Interviewer: What is the target, and where does the binder sit?

Designer: It is a YozE SAM-like domain-containing protein. A nanobody is modelled against a site of helices and adjoining loops, where acidic side chains mix with hydrophobic ones. Every structure and outcome here is a computed prediction rather than a lab result.

Interviewer: The target sequence is: MNFYNYMMKNHLNEKSPRGDLARDMKEDRDFPKNKTGKFKGWKRLIKNYLESQGACYDCMMTFEEAWKEYENCERKRLNLPLLKE

The starting nanobody, numbered sequentially rather than by an antibody scheme, is: QVQLVESGGGVVQPGRSLRLSCAASGFTLSSYAMGWYRQAPGKQRELVASISPYSGSTNYADSVKGRFTISRDNSKNTMYLQMNSLKPEDTAVYYCAKAALMYSSGVFAYWGQGTQVTVSS

Structure prediction before any mutation:
């Protein structure tokens, strides 16, 4: 599962900044859609995209938290070690 | 659903004040760049004031600097425009606007229905 689909499935209807991010990703046709694995490279690509669009610090923190949740979910599914706190 | 509902417009004499409100729903107001636009008859819609996400940094059109103040109350998910020392040139329909995306700045894509402000003797 890629990060885009994870956000659509889990957070699209959530009343929160994380939900706001999910809904905005849905409306953004240029949002990068990663493949599973290579998490560090894909995270950096999406982070650079958000920064290039003008994301402020708090928007970046919302992304960081959502990505950590997503990556751990994928690591568990792939039988890989989870990220440290 | 994103909803923006403006209120507080009316007919006032020059030199008077009005406060416009924009009640927002369907999103967290402080997560987005927000703005007030106005459109006078026969003119293009122009940005009057904007407020940045989170930090709340403000920007104003030169024609309103020192007279208008944009603000927000995050607990009410409501944005305001305090308009002091109103002039006939301020006569317009005023629109609340929301940035298209949480991570985009300066691109406003969602609009309210507008509230009429008329400044005349």
């Amino acid at each position: 599962m890629n990060f885009y689909n994870y956000m659509m499935k889990n957070h699209l209807n959530e009343k929160s900044p994380r939900g706001d991010l999910a809904r905005d990703m849905k409306e953004d046709r240029d949002f990068p859609k990663n493949k599973t694995g290579k998490f560090k490279g894909w995270k950096r690509l999406i982070k650079n995209y958000l920064e290039s669009q003008g994301a402020c610090y708090d928007c970046m923190m919302t992304f960081e938290e959502a990505w950590k949740e997503y990556e751990n979910c994928e690591r568990k599914r792939l039988n890989l070690p989870l990220l440290k706190e | 659903q994103v909803q923006l509902v403006e209120s507080g417009g009316g007919v006032v004499q020059p030199g008077r004040s009005l406060r416009l409100s924009c009640a927002a729903s369907g999103f967290t107001l402080s997560s987005y760049a927000m703005g007030w636009y106005r459109q006078a008859p026969g003119k293009q819609r122009e940005l009057v004031a904007s407020i940045s996400p989170y930090s709340g940094s403000t920007n104003y059109a030169d024609s309103v600097k020192g007279r208008f103040t944009i603000s927000r109350d995050n607990s009410k998910n409501t944005m305001y425009l305090q308009m002091n020392s109103l002039k006939p040139e301020d006569t317009a329909v005023y629109y609340c606007a929301k940035a298209a995306l949480m991570y985009s700045s300066g691109v406003f894509a969602y609009w309210g229905q507008g509230t009429q402000v008329t400044v005349s003797s």

Each variant is compared with the reference, the best design so far. What's the binder swap Y103->L likely to do to binding?

Designer: Likely diminish it greatly. Y103, in CDR3, rests against target L21, D28, L50, Q53, A55 and C59, and hydrogen-bonds to D28. With leucine, no reliable binding pose emerges. The site probably needs tyrosine's broad ring, its hydroxyl, or both.

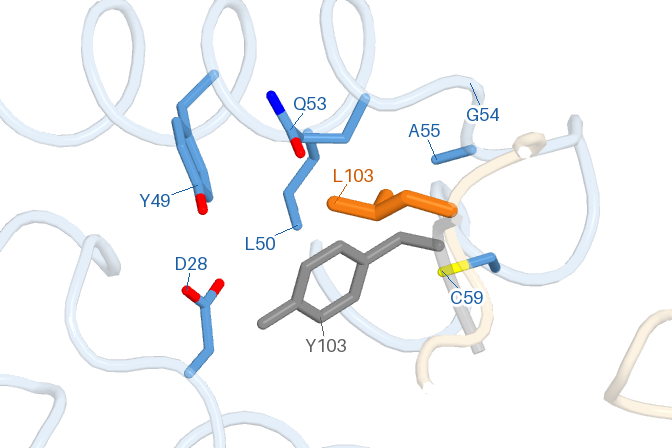
Y103->L laid onto the earlier pose, with the old side chain gray, the new one orange, and target residues including D28, L50 and Q53 blue. Here and below, any dashes link polar atoms that lie close in one sampled model; the description keeps to bonds found in a majority of the models.

Interviewer: Does Y103->H make this a weaker binder?

Designer: Yes, far weaker in the prediction, and again the placement is uncertain. Histidine is aromatic and can hydrogen-bond, but it is shorter and more polar. It may be unable to fill the hydrophobic space while also reaching target D28.

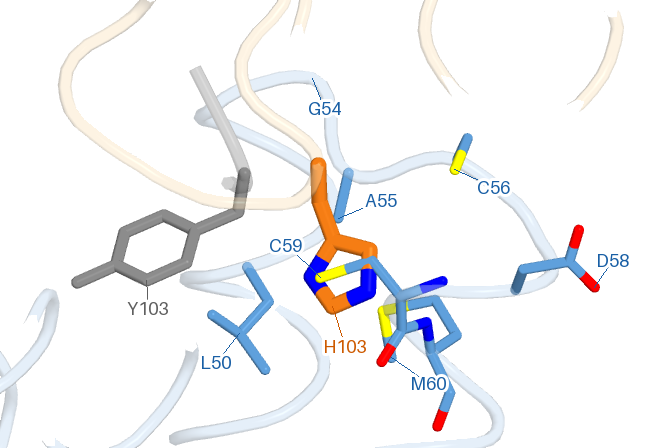
Y103->H laid onto the earlier pose, near target L50, A55 and C59.

Interviewer: Is it fair to say the Y54->L variant outperforms the reference?

Designer: No, predicted performance is on par. Y54, in CDR2, lies against target C56 and D58, while leucine keeps only D58. The aromatic ring seems dispensable here, but with no gain, tyrosine stays.

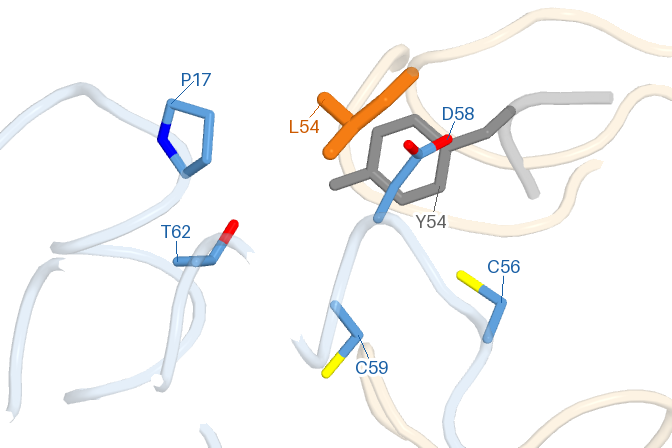
Y54->L beside target C56 and D58.

Interviewer: Would you label S104->D a gain, a loss or neutral?

Designer: Neutral, as modelled. Either side chain at this CDR3 position only grazes target Q53, which may be why the added charge matters little. Binder S31 picks up a hydrogen bond to target D20 without a net benefit, so S104 stays.

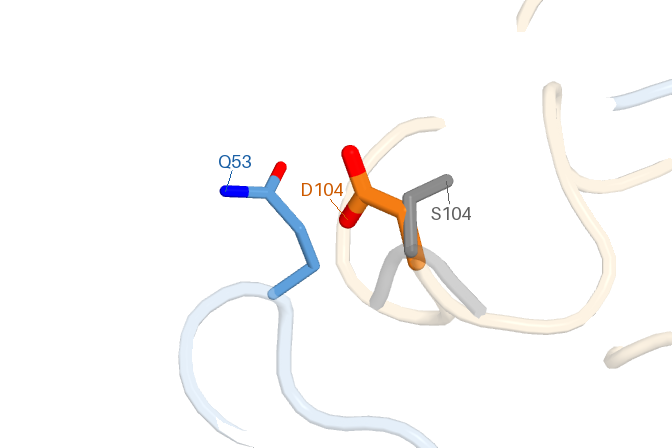
S104->D beside target Q53.

Interviewer: Would L101->H be a gain or a loss?

Designer: A predicted gain, and it becomes the reference. This CDR3 residue touches target D24 and D28 before and after, while binder Y103 gains packing against target D24 and F31. A polar ring plausibly suits two aspartates better than leucine does, and it may help Y103 settle.

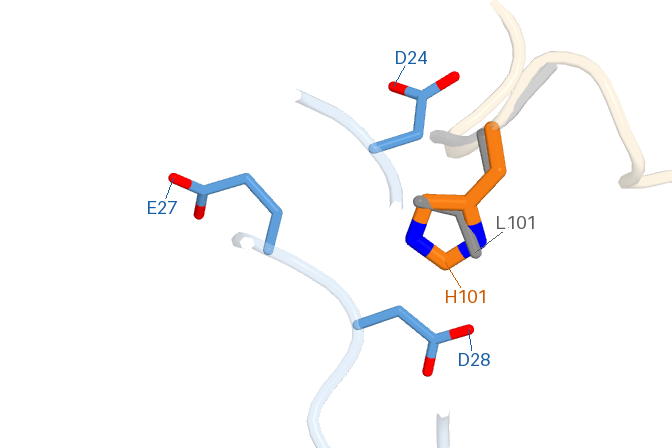
L101->H near target D24, E27 and D28.

Interviewer: Would the M102->H variant bind less well than that reference?

Designer: Yes, it is expected to bind much less well. M102, in CDR3, nestles among target P17, D20, L21 and C59, with a backbone hydrogen bond to D24. Histidine leaves no dependable pose. A rigid, polar ring probably fits this largely hydrophobic spot worse than flexible methionine.

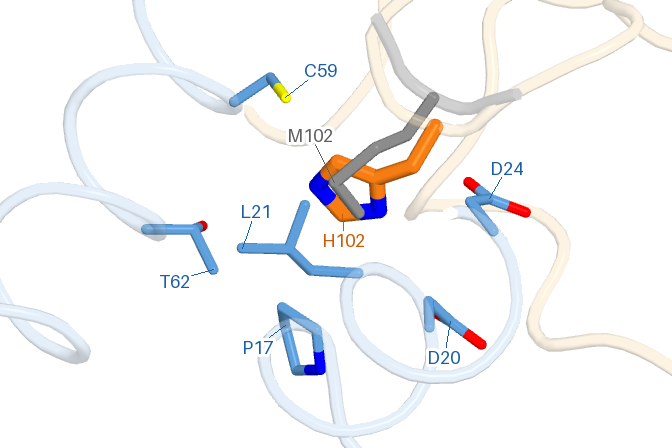
M102->H among target P17, D20, L21 and C59.

Interviewer: What's Y103->P likely to do?

Designer: Likely diminish binding sharply. In this reference, Y103 combines broad packing with hydrogen bonds to target D28 and the backbone of D24, and its own backbone bonds to that of target A55. The proline variant cannot be placed reliably. Proline removes the aromatic ring, the hydroxyl and the backbone NH together, so any of these could matter.

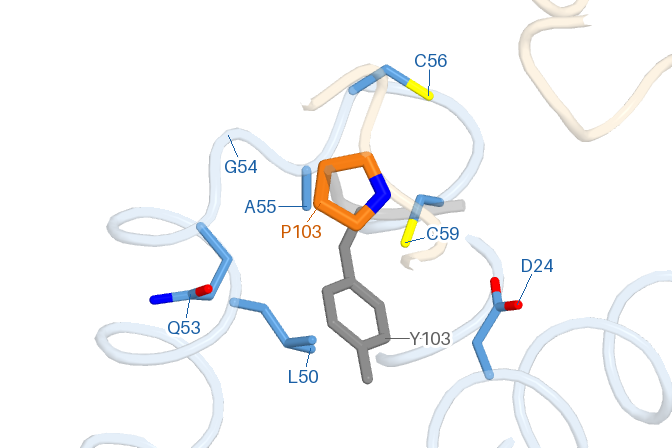
Y103->P near target D24, L50, Q53 and A55.

Interviewer: Does S31->V make it a weaker binder?

Designer: No, a stronger one by prediction, so V31 joins H101 in the reference. In CDR1, serine only brushes target P17 and D20, whereas valine sits against P17. That small hydrophobic contact may explain the gain, even though binder Y103 loses its contact with target C59.

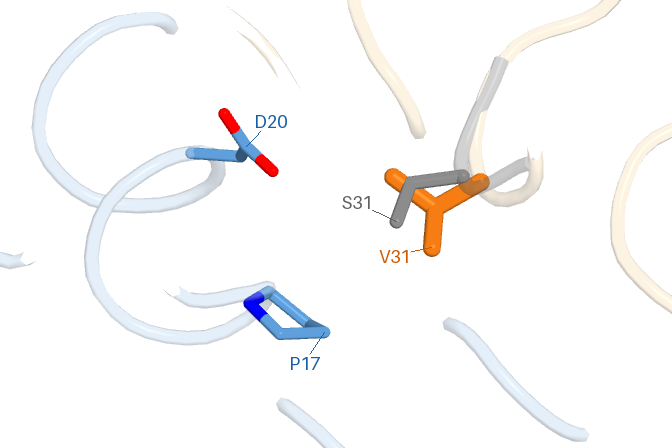
S31->V beside target P17 and D20.

Interviewer: Does the V31->L variant outperform the reference?

Designer: No, it is predicted to underperform by a wide margin. Leucine keeps target P17 and also presses against D20, while binder Y103 trades target F31 for C59. Extra nonpolar bulk beside an aspartate may be unfavorable, but the contacts don't clearly explain so large a drop.

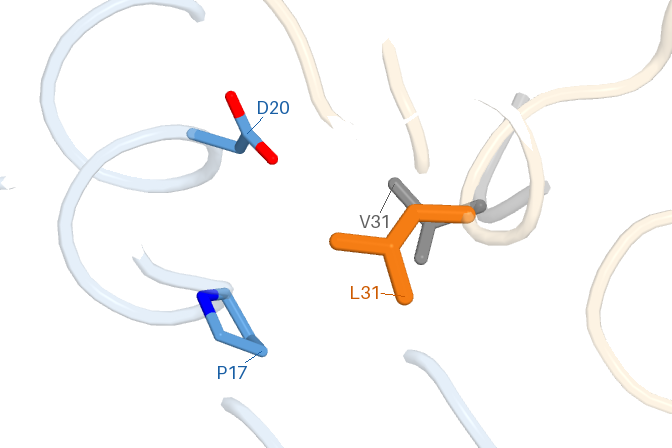
V31->L beside target P17 and D20.

Interviewer: Gain, loss or neutral for Y32->H?

Designer: A computed loss. Y32, in CDR1, lies across target D20 and D24 and hydrogen-bonds to D24. Histidine offers only a hydrogen bond to D20. Binder V31 gains contact with target D20, and binder Y103 loses target F31. The shorter ring apparently cannot span both aspartates.

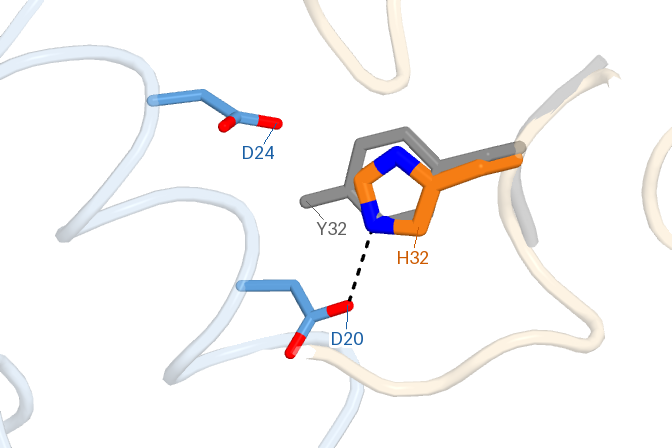
Y32->H beside target D20 and D24.

Interviewer: Would H101->R be a gain or a loss?

Designer: Neither, as predicted, so histidine stays. Arginine keeps the contacts with target D24 and D28 and adds a salt bridge to D28. Binder M102 gains target P17, while binder Y103 loses target F31. These shifts may cancel, and a salt bridge often gives little once the cost of shedding water is paid.

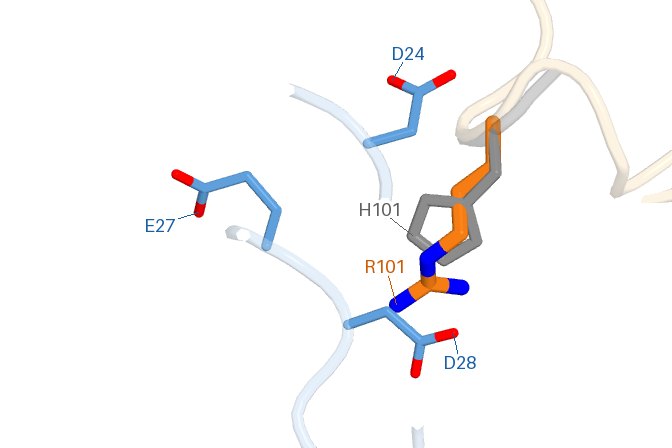
H101->R near target D24, E27 and D28.

Interviewer: Would the Y32->L variant bind less well than the reference?

Designer: Yes, far less well in the prediction, with no trustworthy pose. Leucine has neither a flat ring to lay over target D20 and D24 nor a hydroxyl to bond to D24. Histidine's milder loss suggests that a ring or a polar group preserves part of tyrosine's role.

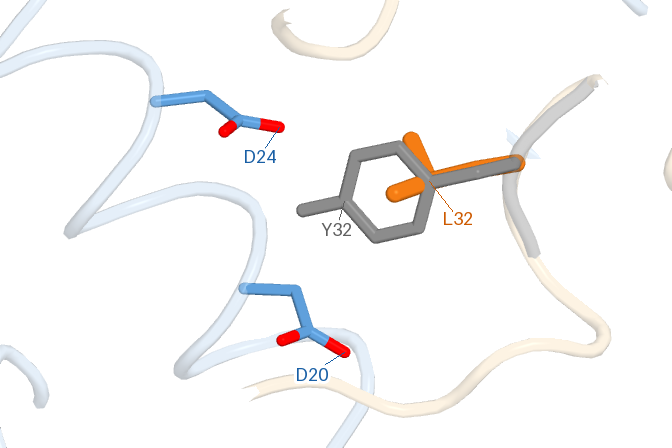
Y32->L laid onto the earlier pose, beside target D20 and D24.

Interviewer: What's V31->N likely to do to binding?

Designer: Likely diminish it a great deal. Asparagine gives up the packing against target P17 and hydrogen-bonds to target D20. Meanwhile binder T28, also in CDR1, loses its backbone and side-chain hydrogen bonds to D20. The new bond seems to compete with those already there.

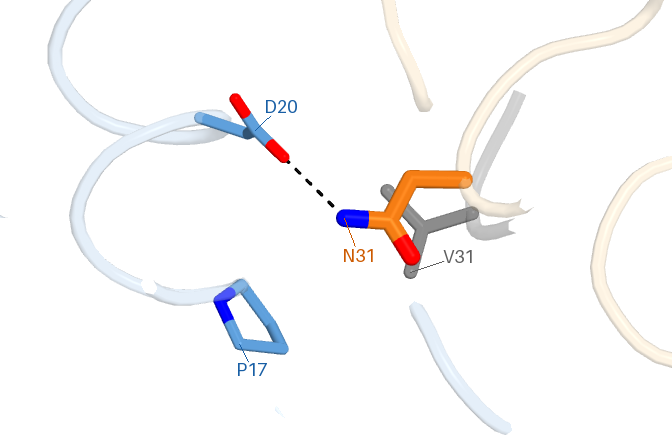
V31->N beside target P17 and D20.

Interviewer: Does S105->P weaken the binder?

Designer: No, it is predicted to strengthen it, and the swap is carried forward. S105, in CDR3, makes a backbone-to-backbone hydrogen bond with target Q53. Proline loses that bond and rests against target G54 instead. The new packing, perhaps with a stiffer loop, may outweigh the lost bond.

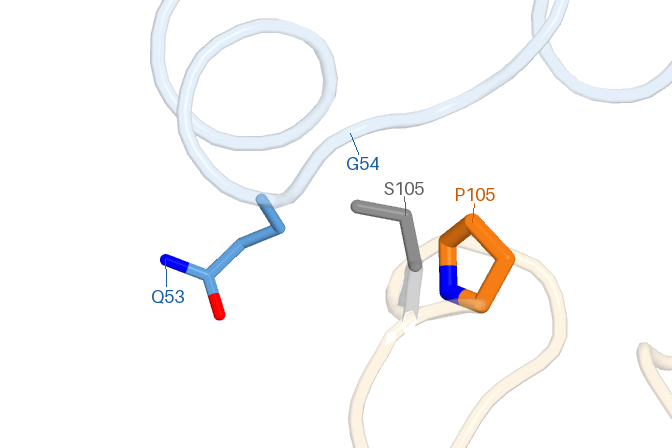
S105->P beside target Q53 and G54.

Interviewer: Is it fair to say the Y54->N variant outperforms this reference?

Designer: No, its modelled binding falls far short. Asparagine keeps contact with target D58 and adds a hydrogen bond to it, but loses target C56. Elsewhere, binder P53, M102 and Y103 gain target C56, P17 and C59 respectively. Leucine also loses C56 and is tolerated, so the contacts alone don't explain this. The position may need a larger, more hydrophobic side chain.

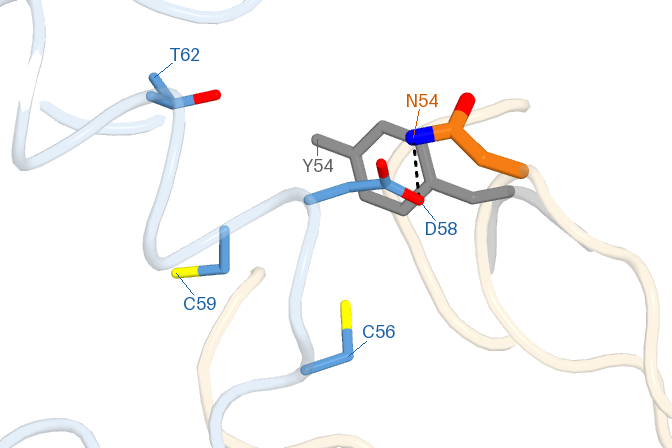
Y54->N near target C56, D58, C59 and T62.

Interviewer: With V31 and P105 in place, is M102->H a gain, a loss or neutral?

Designer: A large predicted loss. Methionine here touches target D20, L21 and C59 and keeps its backbone bond to D24, while histidine again yields no convincing pose. The same result in both backgrounds suggests a local mismatch that the other swaps cannot offset.

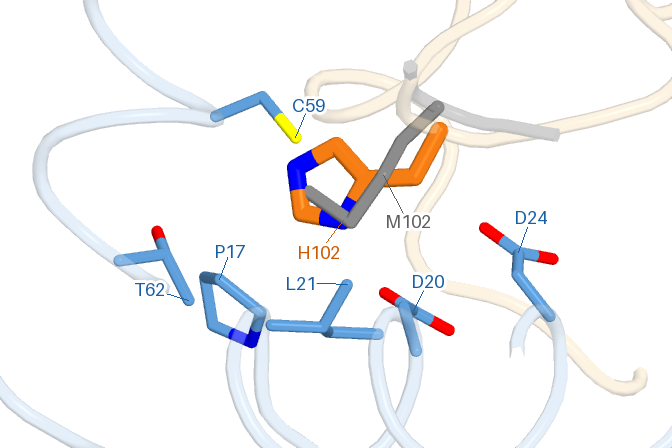
M102->H among target D20, L21, D24 and C59.

Interviewer: Which design ranks highest overall?

Designer: The one carrying L101->H, S31->V and S105->P. It is predicted to bind far better than the start, with a confidently modelled interface. Its sequence is: QVQLVESGGGVVQPGRSLRLSCAASGFTLSVYAMGWYRQAPGKQRELVASISPYSGSTNYADSVKGRFTISRDNSKNTMYLQMNSLKPEDTAVYYCAKAAHMYSPGVFAYWGQGTQVTVSS

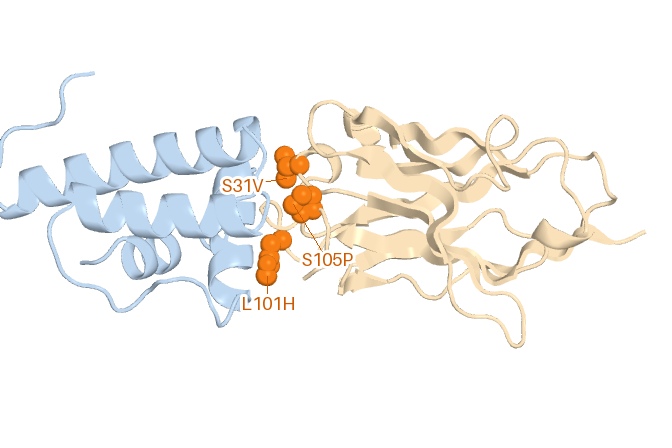
The whole final complex, with the target pale blue, the binder pale orange, and side chains that differ from the start as orange spheres.

Interviewer: What does this target want from a binder?

Designer: The predictions favor a CDR3 core of flexible, hydrophobic M102 against target L21 and C59, and Y103 reaching from target L21, F31 and L50 to a hydrogen bond with D28. Along the target's acidic stretch of D20, D24 and D28, they favor tyrosine at binder position 32, intact hydrogen bonds from binder T28, and histidine or arginine at 101.

Around that core, they favor compact valine at binder position 31 against target P17, proline at 105 against target G54, and a sizeable hydrophobic residue, tyrosine or leucine, at binder position 54. Position 104 accepts serine or aspartate.

In the binder, they disfavor replacing Y32 or Y103, histidine at 102, leucine at 31, and asparagine at 31 or 54. An added hydrogen bond or salt bridge does not by itself improve predicted binding here, so each needs weighing against the packing and neighboring bonds it displaces.